Biochemist: The target is the UPF0235 protein SAMN02745166_02012 from Verrucomicrobiota.

Target sequence: MNAENLTQLVVRVTPNARKSEILNWGMDEKGRSVLLLKLGAPPVDGKANTELIQFLAKTLGCSKSQITLLRGEGSRQKVLELPQSAYDKLPAVK

Starting nanobody, numbered sequentially along the chain: EVQLVESGGGLVQPGGSLTLSCAASGFTVSRYTTAWYRQAPGKKRELVAAINFLGVTVYMDSVKGRFTISRDNAKNSVYLQMNSLRAEDTAVYYCARFRRGGGEPASWGQGTLVTVSS

Predicted starting complex, target first:
Amino acid sequence: MNAENLTQLVVRVTPNARKSEILNWGMDEKGRSVLLLKLGAPPVDGKANTELIQFLAKTLGCSKSQITLLRGEGSRQKVLELPQSAYDKLPAVK
Amino acid sequence: EVQLVESGGGLVQPGGSLTLSCAASGFTVSRYTTAWYRQAPGKKRELVAAINFLGVTVYMDSVKGRFTISRDNAKNSVYLQMNSLRAEDTAVYYCARFRRGGGEPASWGQGTLVTVSS
């Protein structure tokens, strides 16, 4: 019984904010629910990606190592992998 | 057991209307993204419209203004109102439920055929 229930989270980030913050949910053209958030980090050299993972880990009560950036390293729309239990703590997910 | 059962397909003339229904069981439609896809012969299955757990909707460009996706939580059902139908709308239409999280469909209905022809 070592399997961890993982799921994917699509985010769209706005960097260069005063602080990191979840804004709302949107939807992309593929029908994926997209979490909109702003990040208190510049959009350069992986700083936004590092802040994204740190912010989500803190907000959702899991470790940074449980969140993996699967796609969108250089893009504002990113796909992350994380535990289902963490996903379920996101606002409006019920 | 998750089930999705489409109905409402048929033969209709150009400019006509149809309403497709998707009756869901084994899950609560208001907690998931549910979508309509279509597949014409020789073509890839494509997203037509989706509605997520917050009621946010998306439509493919060619159907915007003509098609409306809606959800009835009491009947645990999702609908596609199709107006101003065109020959290129001819396809098998599928209802699909996305995973809770993630970005792809996980459960599919058997499909309902819509034929738009004179």

Structural biologist: All structures and effects on binding here are a prediction model's presumably reasonable guesses, not measurements.

Biochemist: What does N52Y, in the binder's CDR2, do?

Structural biologist: It is predicted to destabilize the complex severely. Binder N52 lies against target M27 and hydrogen-bonds to target S33, both on strands. With tyrosine, no reliable binding arrangement emerges. The ring is probably too large for a site where a short amide can both fit and form a hydrogen bond.

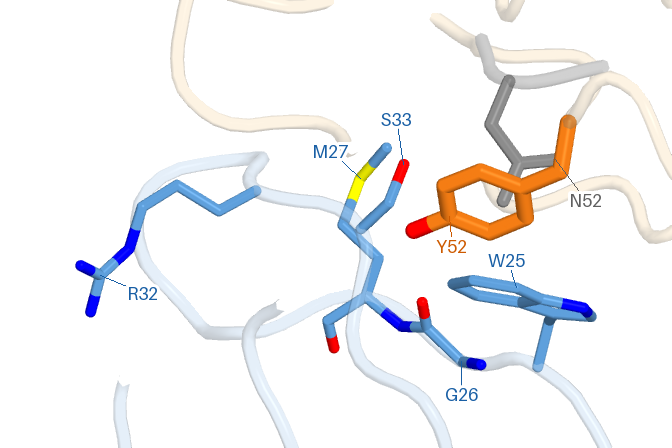
Binder change N52Y, with the old side chain gray, the new one orange, and target W25, G26, M27, R32 and S33 blue. Only one of the repeated predictions is pictured each time, with dashes for its possible hydrogen bonds; the description keeps to bonds found in a majority of the models.

Biochemist: What about A50V/G101M, in CDR2 and CDR3?

Structural biologist: Computed binding goes down sharply. Binder A50 only grazes target M27 and G31, and binder G101 skims target T7, Q8 and Y87. The variant cannot be placed with confidence. Either position may lack room for a larger side chain, but their effects can't be separated.

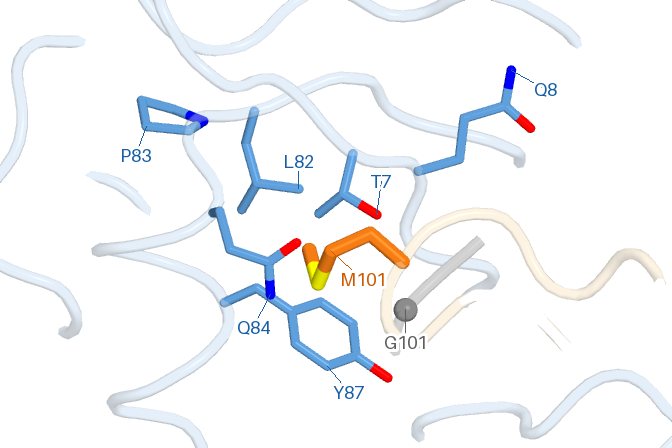
G101M laid onto the parent's pose, near target T7, Q8, Q84 and Y87.

Biochemist: And T57V, in CDR2?

Structural biologist: It is about level by the score, so the parent sequence stays. Threonine and valine have similar shapes, and each just brushes target M27. The hydroxyl seems to contribute little.

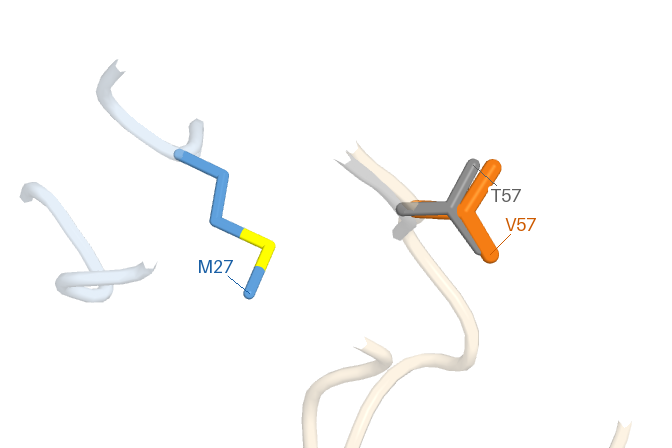
T57V beside target M27.

Biochemist: How does A50F/G103Q fare?

Structural biologist: It is predicted to bind much more weakly. Binder A50 sits lightly against target M27 and G31, and G103, in the binder's CDR3, makes only glancing contact with target R32. Enlarging both leaves no dependable complex. The phenyl ring could crowd the interface, or the loop could need glycine's flexibility.

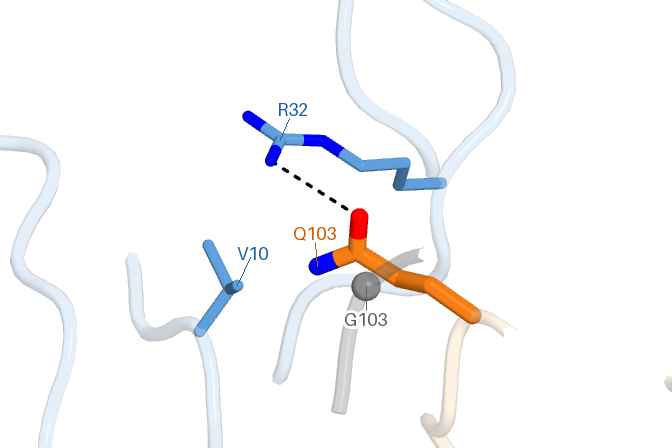
G103Q with target V10 and R32.

Biochemist: What happens with V58Y/R100P, in CDR2 and CDR3?

Structural biologist: That variant is far inferior by the score. Binder V58 rests on target M27, while binder R100 forms a salt bridge with D88 on a target helix and a hydrogen bond to the backbone of target K94. Proline cannot replace arginine's charge or reach, a plausible cause, though the variant's placement is uncertain and the tyrosine may also contribute.

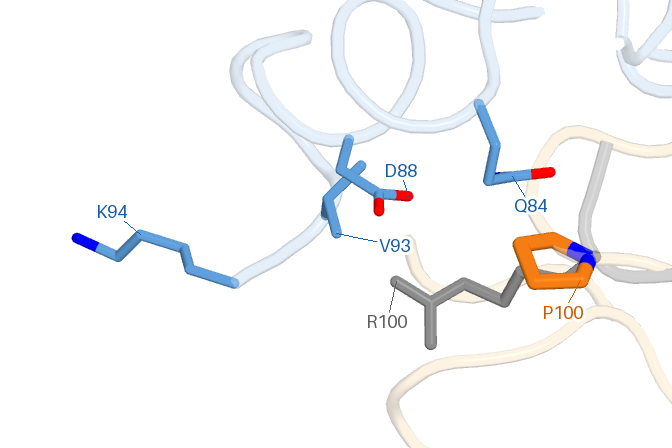
R100P with target Q84, D88, V93 and K94.

Biochemist: And R31W/T57M, in CDR1 and CDR2?

Structural biologist: This pair is predicted to stabilize the complex, and the variant becomes the parent sequence. Binder R31 hydrogen-bonds to the backbone of target K94, whereas W31 packs against that residue. A broad indole ring can suit the long hydrocarbon portion of a lysine. Binder M57, like the threonine, hardly meets target M27. The visible difference is thus at position 31, but no variant isolates its effect.

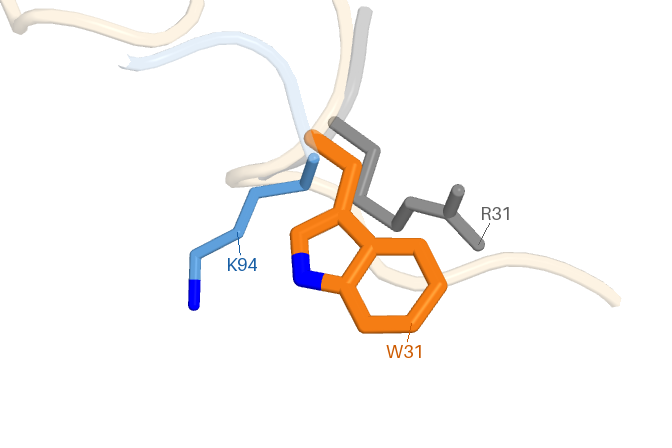
R31W beside target K94.

Biochemist: What does T33N in CDR1 do on that background?

Structural biologist: Computed binding drops steeply. Binder T33 lies just within reach of target M27, G31 and S33, and asparagine yields no trustworthy arrangement. Such faint contacts don't explain the loss, although threonine's compact shape may matter locally.

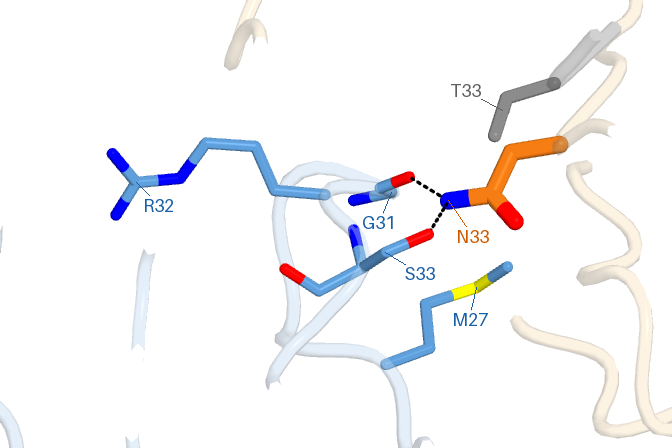
T33N with target M27, G31, R32 and S33.

Biochemist: How does N52Y behave with W31 and M57 in the binder?

Structural biologist: It is again predicted to bind far more weakly. Asparagine's packing on target M27 and hydrogen bond to target S33 give way to an unresolved complex. The same result on two backgrounds suggests a local requirement for a small polar residue.

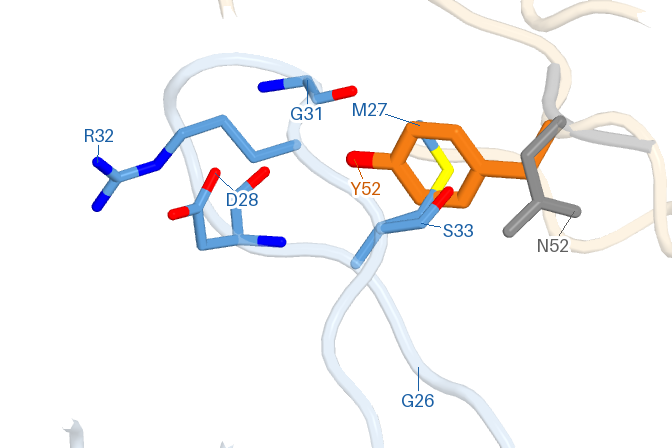
N52Y laid onto the parent's pose, near target M27, D28, G31 and S33.

Biochemist: What about its CDR2 neighbour, with F53H?

Structural biologist: The change is predicted to destabilize the complex greatly. Binder F53 nestles against target W25, A92 and V93, a hydrophobic patch where a strand meets the C-terminal loop. The histidine variant has no convincing placement. Its ring is smaller and more polar, and probably covers that patch poorly.

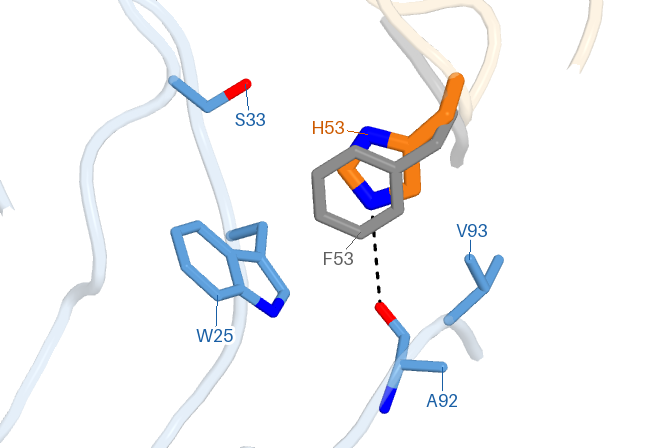
F53H with target W25, S33, A92 and V93.

Biochemist: And L54W/R100Q?

Structural biologist: By the score, it is far inferior. L54, in the binder's CDR2, contacts target W25 and A92. Binder R100 holds target D88 and K94, and in this parent its backbone also hydrogen-bonds to target T7. The new contacts can't be read reliably. Glutamine cannot form the salt bridge and tryptophan may be too bulky, so either could be responsible.

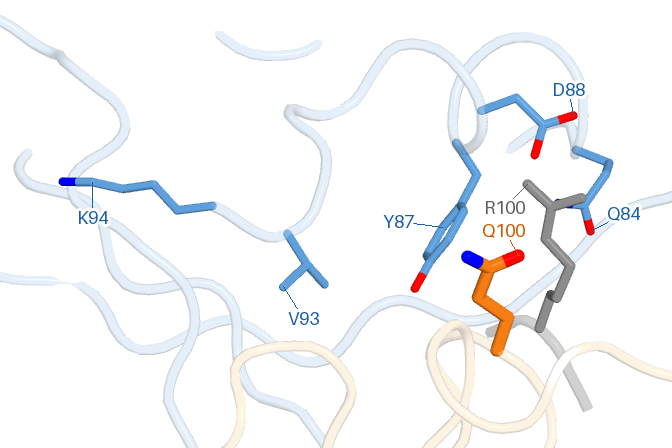
R100Q with target Q84, Y87, D88, V93 and K94.

Biochemist: What follows from G102L, in CDR3?

Structural biologist: Computed binding goes down a long way. Binder G102 shares a backbone-to-backbone hydrogen bond with Q8 on a target strand. Leucine loses that bond and merely skims target T7 and Q8. Having no side chain presumably lets glycine bring the two main chains together.

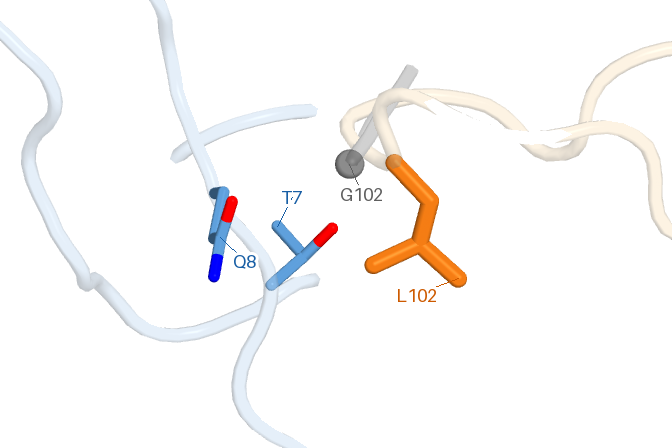
G102L beside target T7 and Q8.

Biochemist: And next door, G101Q alone?

Structural biologist: It is predicted to bind much more weakly. Binder G101 has only slight contact with target T7, Q8 and Y87, yet glutamine leaves the docking uncertain. Glycine may permit a loop shape that presents the binder's R100 and G102 to their partners.

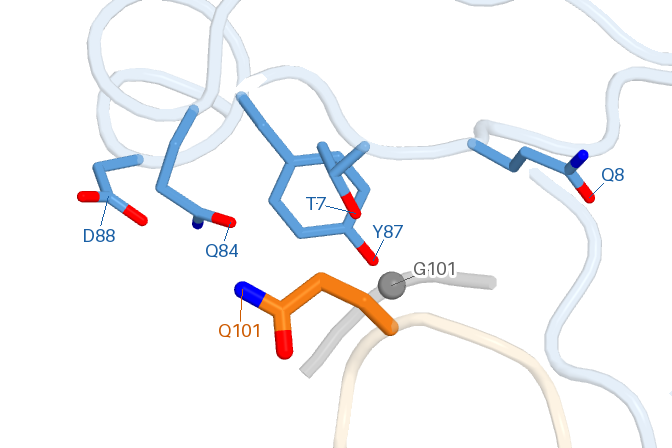
G101Q with target T7, Q8, Q84, Y87 and D88.

Biochemist: How does L54V compare?

Structural biologist: It is predicted to bind more tightly and is carried forward. Valine keeps leucine's contacts with target W25 and A92 and adds target K94. Binder A50 now packs against target M27, and binder N52 gains a hydrogen bond to the backbone of target G26. In exchange, the binder loses W31's packing and R100's hydrogen bond at target K94, along with F53's contact with target V93. The shorter hydrophobic side chain may let CDR2 settle closer to the strand.

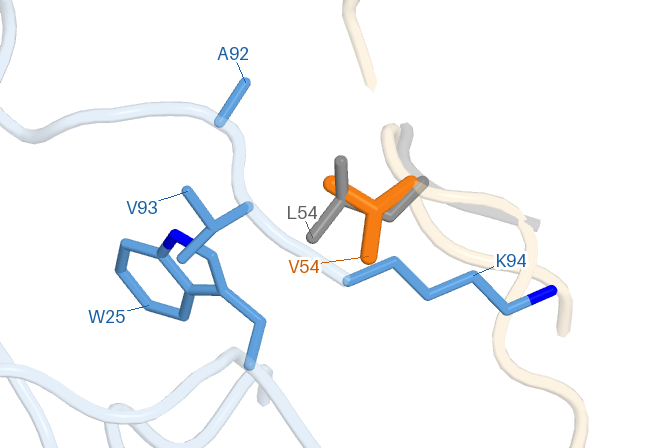
L54V with target W25, A92, V93 and K94.

Biochemist: What about V58N/F98H, in CDR2 and CDR3?

Structural biologist: It is inferior by the score. Binder N58 retains valine's packing against target M27 and adds a hydrogen bond to the backbone of target D28. However, binder F98 lies against target G31, whereas H98 only grazes target K30 and G31. The new bond may not repay the lost ring packing or the cost of taking polar groups out of water, though neither change is seen alone.

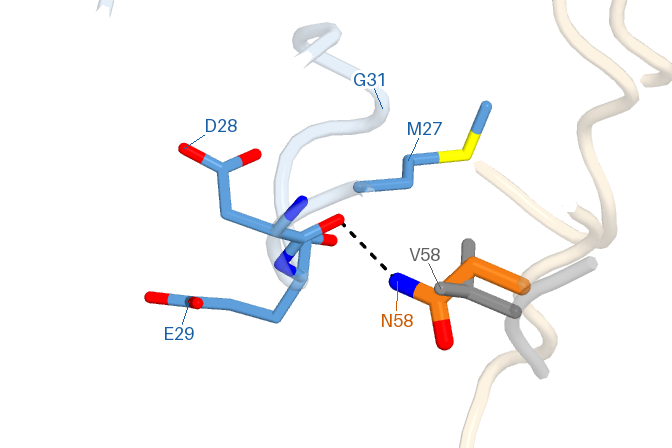
V58N with target M27, D28, E29 and G31.

Biochemist: And P105V/A106D, further along CDR3?

Structural biologist: Computed binding goes up, and both changes join the parent sequence. Neither position has a lasting contact with the target, before or after. Elsewhere, binder W31 and R100 regain their interactions with target K94, and binder F53 regains target V93. Binder A50 gives up its packing on target M27, and binder V54 lets go of target A92 and K94. An indirect effect on loop shape is plausible, but the contacts don't establish the cause.

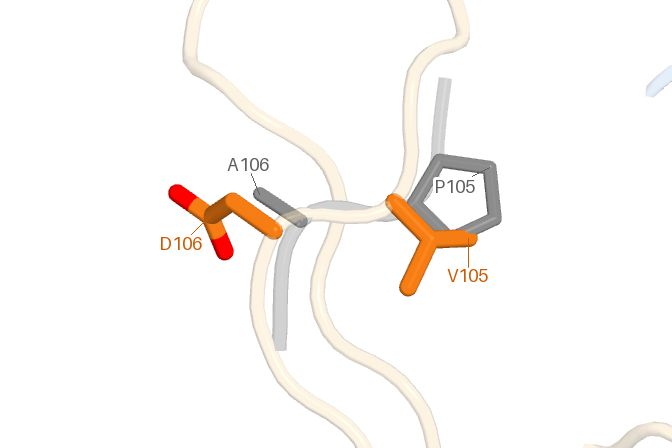
P105V/A106D, with no target residue close enough to be drawn.

Biochemist: How does T33I/G101S fare?

Structural biologist: It is predicted to destabilize the complex strongly. The parent's light contacts, from T33 to target M27, G31 and S33 and from G101 to target T7, Q8 and Y87, are replaced by no well-defined interface. Both positions also respond badly to single changes, so either could account for this.

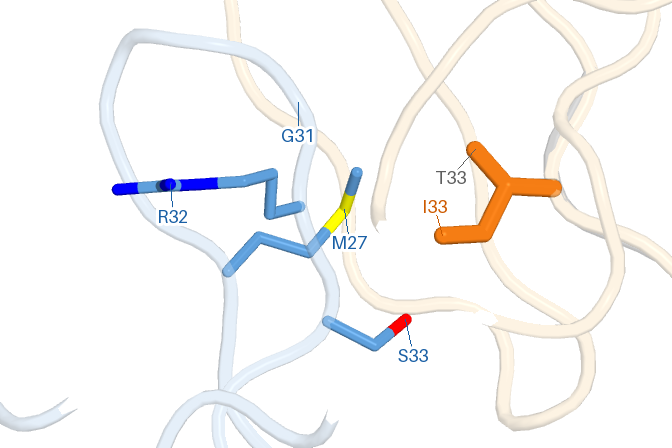
T33I laid onto the parent's pose, near target M27, G31, R32 and S33.

Biochemist: What does F53Y do?

Structural biologist: Computed binding falls heavily. Binder Y53 packs against target Y87 instead of the W25, A92 and V93 patch, and binder V56 loses its contact with target G26. The added hydroxyl is probably hard to accommodate in the hydrophobic site, displacing the whole ring.

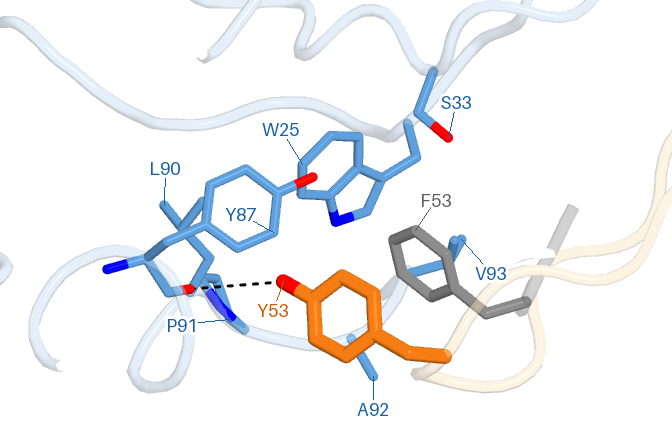
F53Y with target W25, Y87, A92 and V93.

Biochemist: And F53R/V54I?

Structural biologist: It is far inferior by the score. Binder R53 only brushes target W25, Y87, L90 and P91, without phenylalanine's close packing. Binder I54 keeps target W25 and adds A92, but the binder's W31 packing and R100 hydrogen bond at target K94 disappear. A charged group at the hydrophobic patch is a likely problem, consistent with the other replacements of F53, although isoleucine's share is unknown.

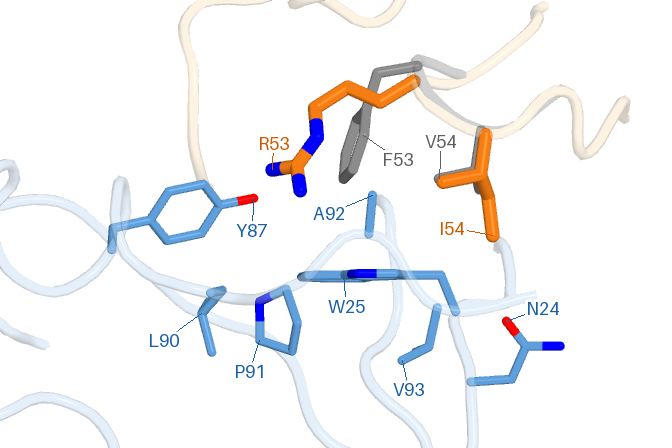
F53R/V54I with target W25, Y87, L90, P91 and A92.

Biochemist: Which sequence comes out best overall?

Structural biologist: The one carrying R31W/L54V/T57M/P105V/A106D. It is far superior to the start by the score, and its interface is predicted with confidence.

Its sequence is: EVQLVESGGGLVQPGGSLTLSCAASGFTVSWYTTAWYRQAPGKKRELVAAINFVGVMVYMDSVKGRFTISRDNAKNSVYLQMNSLRAEDTAVYYCARFRRGGGEVDSWGQGTLVTVSS

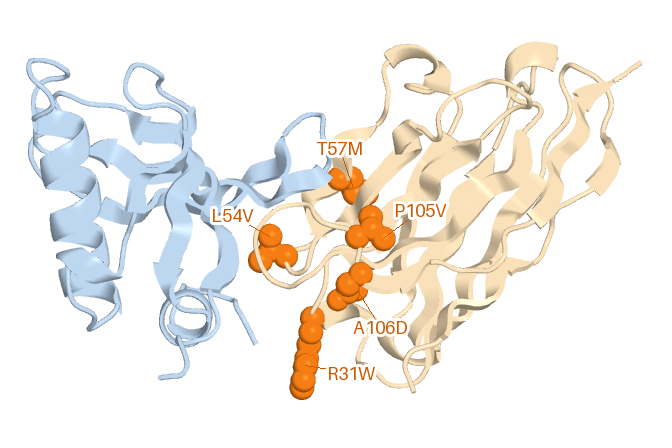
The whole final complex, with the target pale blue, the binder pale orange, and side chains that differ from the start as orange spheres.

Biochemist: So what does this target want from a binder?

Structural biologist: The predictions favor a closely fitted, mostly hydrophobic CDR2. Binder F53 covers target W25, A92 and V93, with valine preferred to leucine beside it at 54. Binder V56 and V58 lie on target M27, as does the small polar N52, which also hydrogen-bonds to target S33.

In CDR3, they favor a long, positive side chain at 100, where arginine reaches target D88 and the K94 backbone, followed by glycines at 101 and 102, the latter pairing with the backbone of target Q8. Nonpolar side chains complete the interface: binder W31 on target K94, binder F98 on target G31, and the framework's L47 on target K30. Binder position 57 appears tolerant, and the V105 and D106 pair is favored without steady contact.

The predictions argue against polar or charged replacements for binder F53, a large ring at 52, bulky side chains at 101 or 102, and replacing T33. Less certainly, because those changes come in pairs, they also disfavor enlarging binder A50 or giving up F98 or R100. A residue that scarcely contacts this target does not necessarily have room to grow.